The target is a bacterial DUF211 domain-containing protein.

Target sequence: MESVKRVVLDVLKPHQPNALEFSKAIAEVGNDYRVKLTVVEVDENTETLQIEIIGSSIDFEAVQATITSLGGSLHSIDEVEVLSEEDTE

Starting nanobody, numbered sequentially along the chain: EVQLLESGGGEVQPGGSLRLSCAASGFALRDYIASWYRQAPGKQREWVSTILSKGSTVYAESVKGRFTISRDNAKNTLYLQMSSLRAEDTAVYYCARFSSSPGSSIFGVAEVWGQGTLVTVKP

A model of the two together, with the target as the first chain:
């Protein structure tokens, strides 16, 4: 089974929640996530973010649902790192 | 059937309080991320508050300290306690639930929305 170890996301966020709150909410999705949020551009109504998430098995769907629930919008997936895990089946 | 039904909206004076309720049916609310959004006349829908799966709460700066989101899992109901209401809080308030969409594309988020409840704060 494959597991996602790292993603870099291009996210459009309203000005609220602020970047710290947004990052903490994403980190809460997993138990071991490391989240790095970079503000790339700030417009009148929105902020364009690059968000790097590292974890042992990233639940991308839960991350995306979290982003959307906070008013954010996933624009693109810029980087993905997947590891094929040994299966004892 | 999966449904969300808002209630508790009404007309209120500035500085007043209202409590909005969002009754969920067809699913257990505790298993989902849930939010309140609002839409004022002529404006785009605006995020208000989210309660995360672990129970942490996040608020838009414009409502922080005045609004409280909460969830009663026994009643399967999401709440928004609003106080110190202002004219700019006038809007239709929607509750929403978010999850991944089975069988959808990698960008698919399943969203369930209520029909909304109107809150009018007199100028």
């Amino acid at each position: 089974m494959e597991s996602v170890k790292r993603v870099v996301l291009d996210v459009l966020k309203p000005h609220q929640p602020n970047a710290l709150e947004f990052s903490k909410a994403i980190a809460e999705v997993g138990n071991d996530y490391r989240v790095k949020l970079t503000v790339v551009e700030v417009d009148e109504n929105t902020e364009t973010l690059q968000i790097e998430i590292i974890g042992s098995s990233i639940d991308f769907e839960a991350v995306q649902a979290t982003i959307t629930s906070l008013g954010g919008s996933l624009h693109s997936i810029d980087e993905v790192e997947v590891l094929s895990e040994e299966d004892t089946e | 059937e999966v449904q969300l039904l808002e209630s508790g909206g009404g007309e209120v004076q500035p500085g007043g309080s209202l409590r909005l309720s969002c009754a969920a049916s067809g699913f257990a609310l505790r298993d989902y991320i849930a939010s309140w959004y609002r839409q004022a006349p002529g404006k785009q829908r605006e995020w208000v508050s989210t309660i995360l799966s672990k129970g942490s709460t996040v608020y838009a700066e414009s409502v922080k300290g005045r609004f409280t989101i909460s969830r009663d899992n026994a009643k399967n109901t999401l709440y928004l306690q609003m106080s110190s209401l202002r004219a700019e809080d006038t809007a239709v308030y929607y509750c929403a639930r978010f999850s991944s969409s089975p069988g959808s594309s990698i960008f698919g988020v399943a969203e369930v929305w209520g029909q909304g409840t109107l809150v009018t704060v007199k100028p």

All structures and outcomes here are computed, so statements about binding describe the predicted quality of the interface and rest on no experiment.

## Variant 1: Phe107→Leu

Phe107, in the binder's CDR3, lies against target strand residues Leu74, Ser76 and Ile77, and its backbone hydrogen bonds to target Gln64. With leucine here the design ranks about the same, and the starting sequence remains the running best.

Leu107 makes no lasting contact, and the salt bridge from binder Lys64 to target Glu21 also disappears. Neither set of interactions seems essential to the prediction.

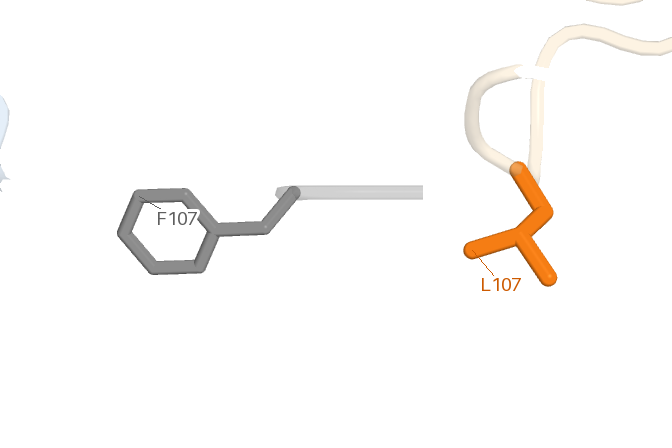
Phe107→Leu, with the old binder laid onto the new pose, the old side chain gray and the new one orange; target residues, otherwise blue, are too distant to appear. Throughout, dashed lines are the polar contacts of just the one model drawn; the text follows the consensus of the predictions, so the two can differ.

## Variant 2: Ile106→Arg

The neighboring CDR3 residue, Ile106, makes hydrophobic contact with target Phe60 and Ile77. Arginine is computed to be roughly neutral and is not kept.

Arg106 only grazes target Gln64. Binder Glu111 gains contact with target Thr68, while binder Trp47 loses its hydrogen bond to the backbone of target Ser69. These changes may offset each other, or this stretch of CDR3 may contribute little.

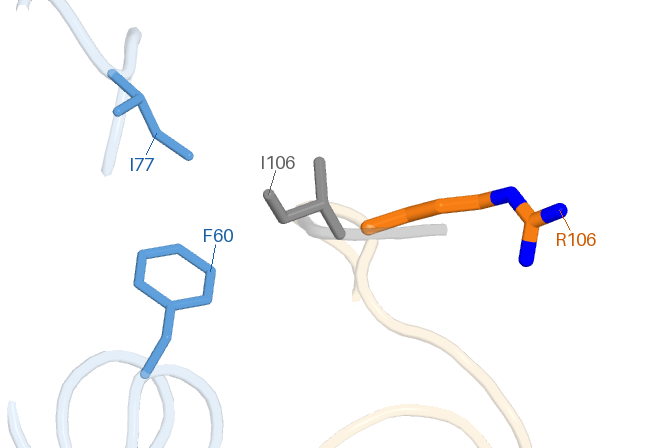
Ile106→Arg, with target Phe60 and Ile77.

## Variant 3: Ile33→Pro

In CDR1, Ile33 rests on a target helix at Ala65, Thr66 and Ser69. The proline variant is expected to be a stronger binder and becomes the running best.

Pro33 still touches Ala65 and Ser69. Binder Ser100 gains a hydrogen bond to target Gln64, and binder Phe107 reaches target Phe60. Meanwhile, framework Tyr37 gives up hydrogen bonds to the target backbone at Thr68 and Ser69, as does Trp47 at Ser69. Proline restricts backbone motion and may hold CDR1 in a shape that suits the helix.

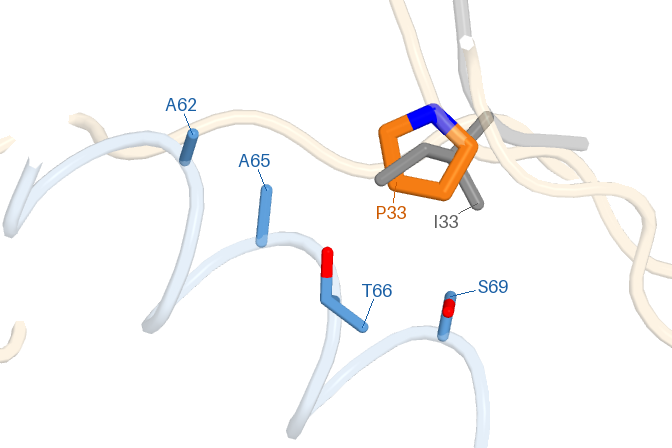
Ile33→Pro beside target Ala62, Ala65, Thr66 and Ser69.

## Variant 4: Phe107→His

Binder Phe107 now touches target Phe60 and the strand from Leu74 to Ile77, with its backbone still bonded to Gln64. Histidine leaves predicted binding essentially unchanged, so phenylalanine stays.

The smaller, more polar ring leaves that patch, and His107 just brushes Gln64. Binder Tyr37 and Trp47 regain hydrogen bonds to the backbone of target Thr68 and Ser69, respectively. As with leucine, losing the strand contacts appears to cost little.

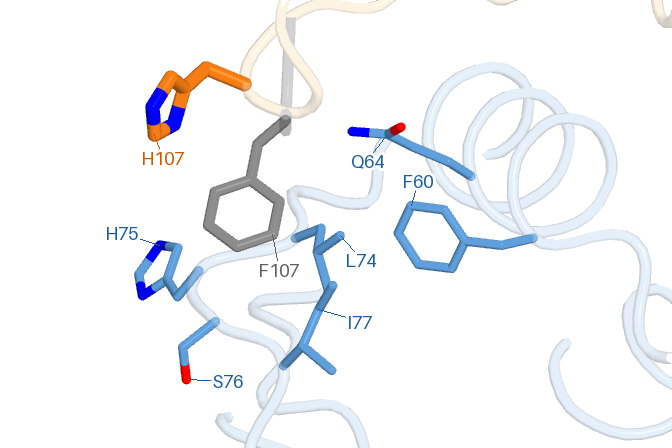
Phe107→His, with target Phe60, Gln64 and Leu74 through Ile77.

## Variant 5: Leu52→Tyr + Phe98→Tyr

Leu52 in CDR2 touches target Ala25, while Phe98 in CDR3 lies on target Thr68 and Ser69. This pair of mutations ranks far worse than the running best and is discarded.

The binder can no longer be placed reliably on the target. Both mutations add bulk and a hydroxyl group next to a helix, where room may be short, but their effects cannot be separated.

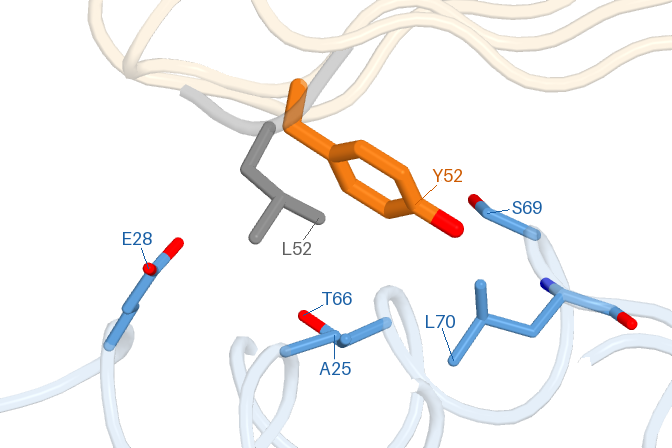
Leu52→Tyr among target Ala25, Glu28, Thr66, Ser69 and Leu70.

## Variant 6: Tyr59→Leu

Tyr59 in CDR2 has only a glancing contact with target Glu21. The leucine variant ranks about level with the running best and is not carried forward.

Leu59 is just as marginal, and binder Glu61 stops packing against target Gln16. A side chain on the rim of the interface probably has little to gain or lose.

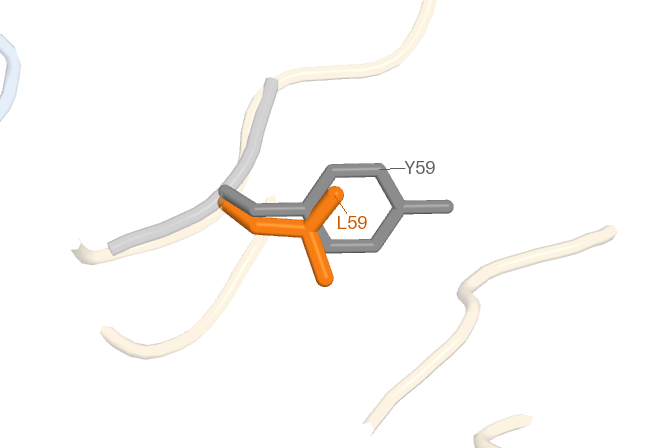
Tyr59→Leu, with no target residue near enough to be drawn.

## Variant 7: Ser100→Ala

Ser100 in CDR3 touches target Glu61 and hydrogen bonds to target Gln64. Removing its hydroxyl is predicted to make little difference, and the running best keeps serine.

Ala100 retains the contact but not the hydrogen bond, and the backbone of binder Ile106 bonds to Gln64 instead, which may compensate. Packing is also lost between binder Glu61 and target Gln16, and between binder Phe107 and target Phe60.

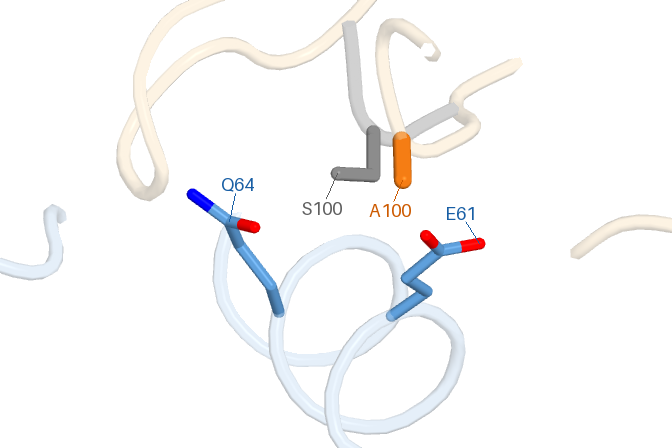
Ser100→Ala next to target Glu61 and Gln64.

## Variant 8: Phe98→Trp

Binder Phe98, whose ring covers target Thr68 and Ser69, is exchanged for a larger aromatic residue. The result is expected to be a weaker binder and is dropped.

Trp98 keeps both contacts and adds target Ala65, while binder Phe107 loses target Phe60. The bigger ring may shift how the binder sits on the helix, so that it touches more of the target but fits less well.

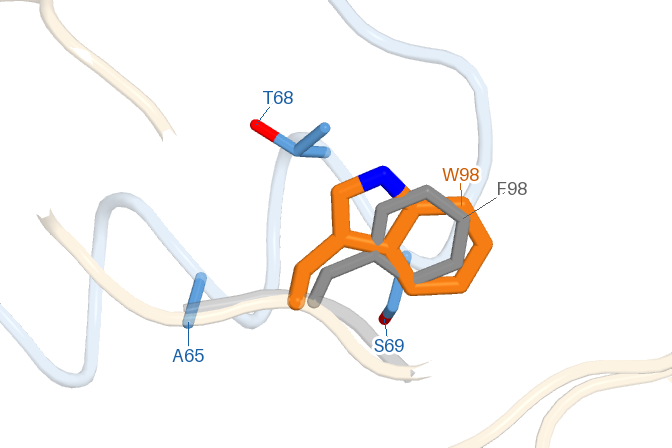
Phe98→Trp, with target Ala65, Thr68 and Ser69.

## Variant 9: Phe98→Asp

The same binder ring on target Thr68 and Ser69 gives way to a short, acidic side chain. The mutation is computed to be strongly unfavorable, and Phe98 stays.

No dependable bound arrangement emerges. Aspartate removes a broad nonpolar surface and probably puts a charge where it would have to shed water without a compensating partner. Taken with tryptophan, this suggests that both size and hydrophobicity matter here.

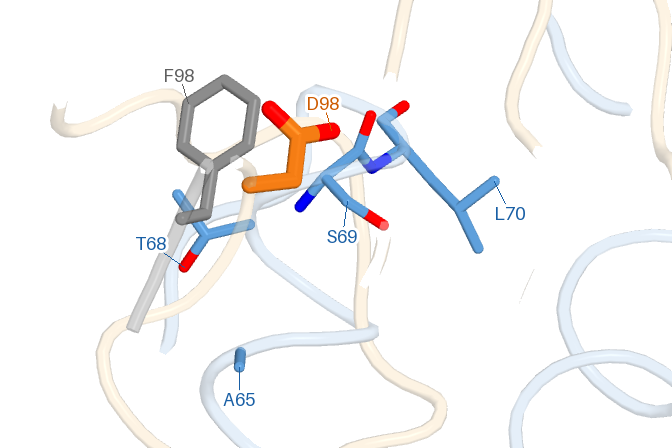
Phe98→Asp laid onto the earlier design's pose, with target Ala65, Thr68, Ser69 and Leu70.

## Variant 10: Leu52→Ile + Phe98→Leu

Binder Leu52, on target Ala25, and binder Phe98, on target Thr68 and Ser69, both receive aliphatic replacements. Together these are predicted to diminish binding sharply, and neither is kept.

The binder's placement is again too uncertain to assign contacts. Hydrophobicity alone seems insufficient at one or both sites. Losing the flat ring would fit the sensitivity of position 98, but isoleucine's different branching could also be responsible.

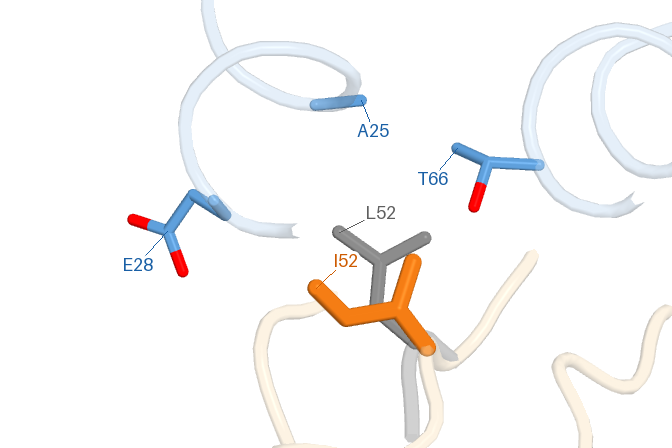
Leu52→Ile laid onto the earlier design's pose, with target Ala25, Glu28 and Thr66.

## Variant 11: Ser56→Gly + Ala110→Asn

Ser56 in CDR2 hydrogen bonds to target Glu28, whereas Ala110 in CDR3 has no persistent target contact. The variant ranks better, and both mutations enter the running best.

Gly56 bonds to Glu28 through its backbone, and Asn110 stays out of steady contact. Glycine may let the CDR2 turn settle closer to the helix, although an indirect contribution from Asn110 cannot be excluded.

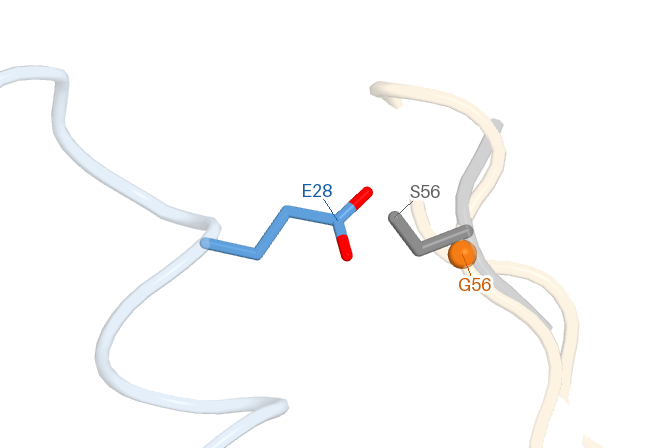
Ser56→Gly beside target Glu28.

## Variant 12: Lys54→Asn

Lys54 in CDR2 lies along target Glu28 and hydrogen bonds to target Asn31. Asparagine is computed to be unfavorable, so lysine is retained.

Asn54 bonds to the Glu28 backbone but no longer reaches Asn31. Binder Gly56 and Ser100 lose their hydrogen bonds, and binder Val58 loses target Glu21. New contacts from binder Tyr37 and Phe98 do not make up the difference. Lysine's length and positive charge probably suit this acidic edge better.

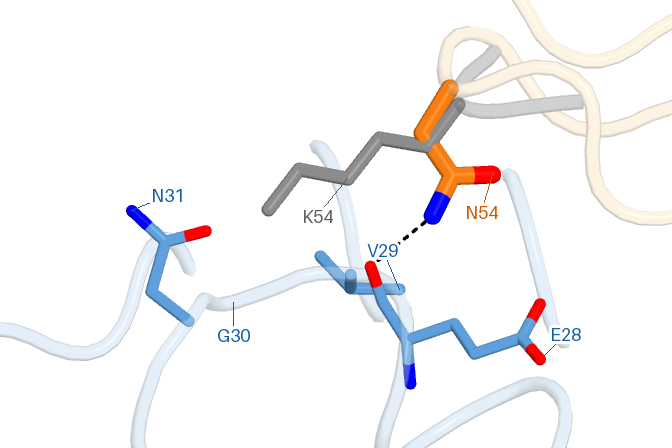
Lys54→Asn, with target Glu28, Val29, Gly30 and Asn31.

## Variant 13: Gly56→Asn

Binder Gly56, which meets target Glu28 through a backbone hydrogen bond, acquires an amide side chain. This variant is expected to be a much weaker binder and is set aside.

Asn56 both hydrogen bonds to Glu28 and packs against it, while binder Lys54 loses its own packing there. Asparagine may crowd out the lysine or strain the turn. The results with serine, glycine and asparagine are consistent with a preference for minimal bulk.

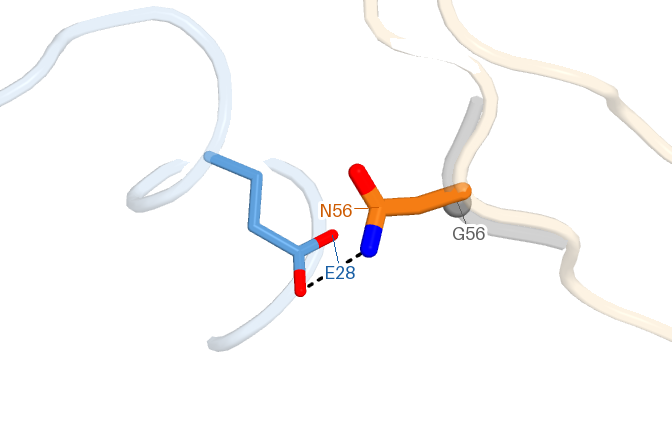
Gly56→Asn next to target Glu28.

## Variant 14: Thr50→Val + Gly55→Ser

In CDR2, Thr50 sits against target Ser69 and Leu70 and hydrogen bonds to the Ser69 backbone, while Gly55 skims target Glu28. The combination ranks far worse, leaving the running best unchanged.

Val50 preserves the packing but has no hydroxyl for the hydrogen bond, and Ser55 makes no stable contact. A target backbone group may be left covered without that partner. Alternatively, the turn may need glycine at position 55, and this variant cannot distinguish the two.

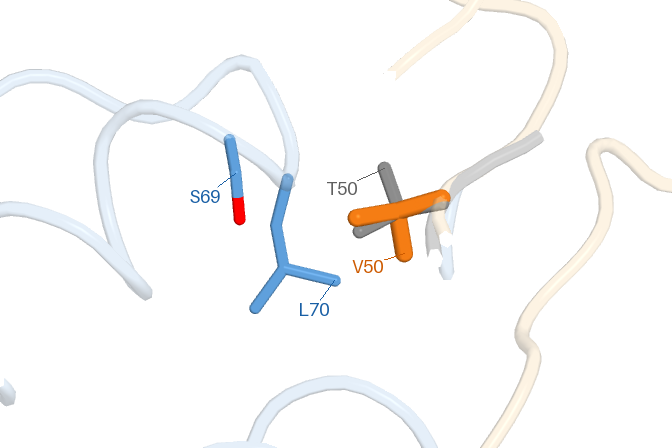
Thr50→Val, with target Ser69 and Leu70.

## Variant 15: Phe107→Tyr

A hydroxyl is added to binder Phe107, which contacts target Phe60, Gln64 and Leu74 through Ile77. Predicted binding hardly moves, and the mutation is not adopted.

Tyr107 keeps the backbone bond to Gln64, touches Leu74, Ser76 and Ile77, and adds a hydrogen bond to the Ile77 backbone. That bond may merely replace one to water. With leucine and histidine also neutral, the position appears tolerant.

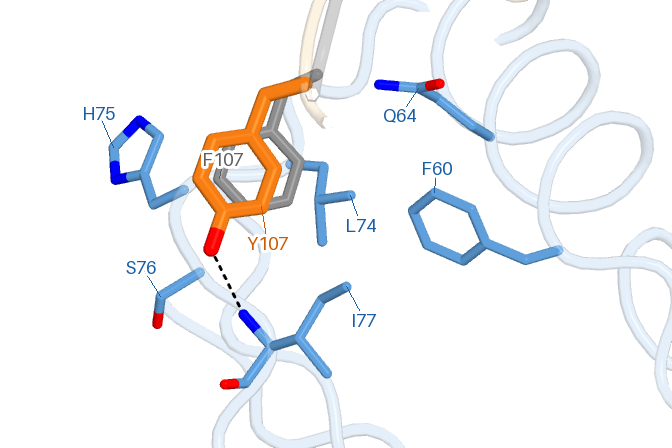
Phe107→Tyr beside target Phe60, Gln64 and Leu74 through Ile77.

## Variant 16: Val58→Asn

Val58 in CDR2 nestles among target Pro17, Glu21 and Leu70. Asparagine is predicted to diminish binding greatly, so valine stays.

Asn58 holds on to Leu70 alone, and binder Ser100 loses its hydrogen bond to target Gln64. The target's proline and leucine offer a nonpolar surface, which a polar amide probably matches poorly.

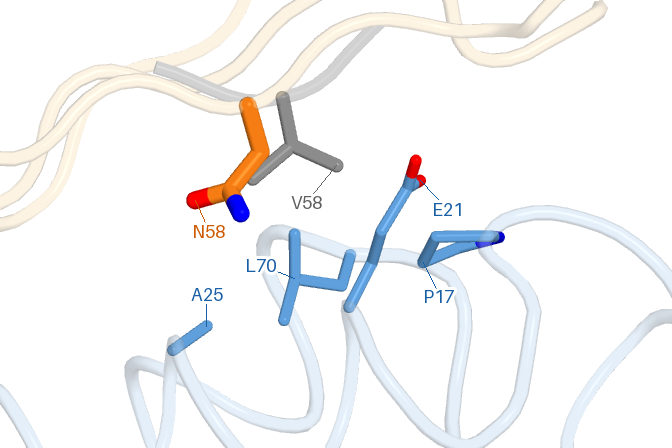
Val58→Asn among target Pro17, Glu21, Ala25 and Leu70.

## Variant 17: Ser53→Val

Ser53 lies in CDR2 between Leu52 and Lys54 and has no consistent contact with the target. Valine is predicted to boost binding, and this variant becomes the running best.

Val53 makes no steady contact either, but binder Lys54 gains a hydrogen bond to the backbone of target Gly30. The benefit is likely indirect, with the branched side chain favoring a loop shape that positions the lysine better.

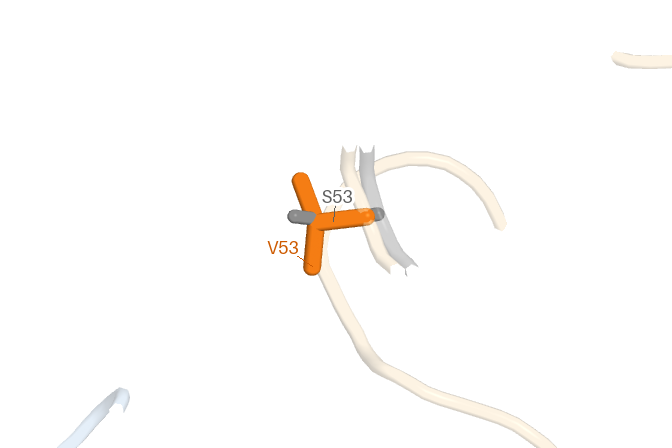
Ser53→Val, with no target residue close enough to be shown.

## Variant 18: Thr50→Gln + Val109→Thr

Binder Thr50 touches target Ser69 and Leu70 and bonds to the Ser69 backbone, and Val109 in CDR3 leans on target Gln64 and Thr68. The pair is computed to be highly unfavorable and is not kept.

The prediction yields no trustworthy binding position, so contacts cannot explain the result. Glutamine may be too long for threonine's space, or the new hydroxyl at position 109 may disturb nonpolar packing.

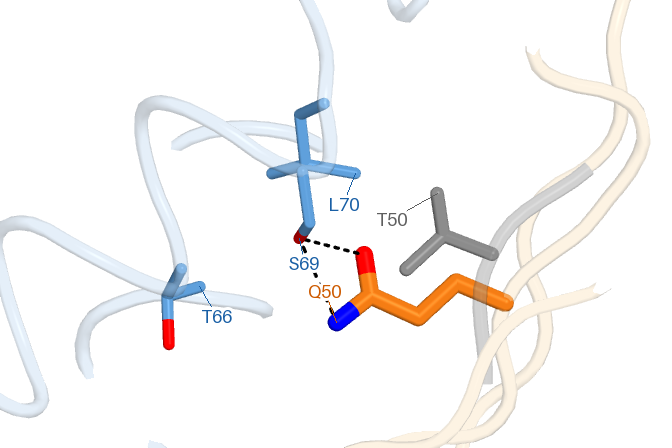
Thr50→Gln, with target Thr66, Ser69 and Leu70.

## The overall best design

Variant 17 is the overall best, carrying Ile33→Pro + Ser53→Val + Ser56→Gly + Ala110→Asn. It ranks far better than the starting nanobody, and its interface is predicted with moderate confidence.

Final sequence: EVQLLESGGGEVQPGGSLRLSCAASGFALRDYPASWYRQAPGKQREWVSTILVKGGTVYAESVKGRFTISRDNAKNTLYLQMSSLRAEDTAVYYCARFSSSPGSSIFGVNEVWGQGTLVTVKP

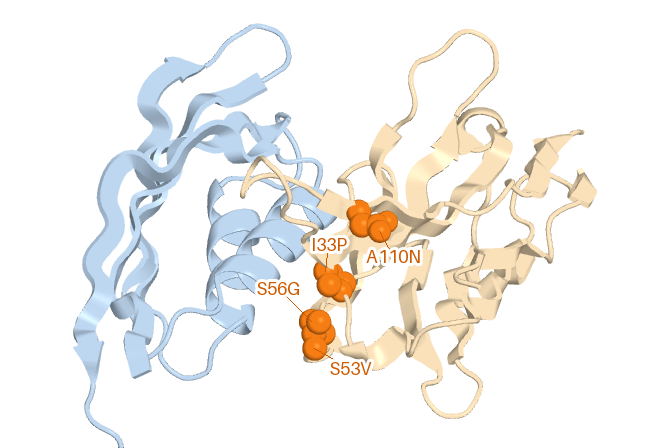
The final complex, with the target pale blue, the binder pale orange and side chains that differ from the start as orange spheres.

## What the predictions favor

The predictions favor a close fit to the target helix from Ala65 to Leu70. On the binder, that means proline at position 33 and phenylalanine at 98, where both a larger ring and an acid fare worse. Binder Ser35 and Thr50 supply small hydroxyl side chains that bond to the backbone of target Ser69. Thr50 and Leu52 look worth preserving, though each is changed only alongside another mutation.

CDR2 also covers the target from Pro17 to Asn31. Here the predictions prefer nonpolar valine at binder position 58, long, positively charged lysine at 54, glycine at 56 and valine at 53, which probably shapes the loop. Asparagine is best avoided at 54, 56 and 58.

Binder positions 59, 100, 106 and 107 tolerate the substitutions tried but gain nothing from them. Extra contacts alone do not reliably improve predicted binding. The favored designs keep the central packing intact and carry residues likely to settle the loops around it.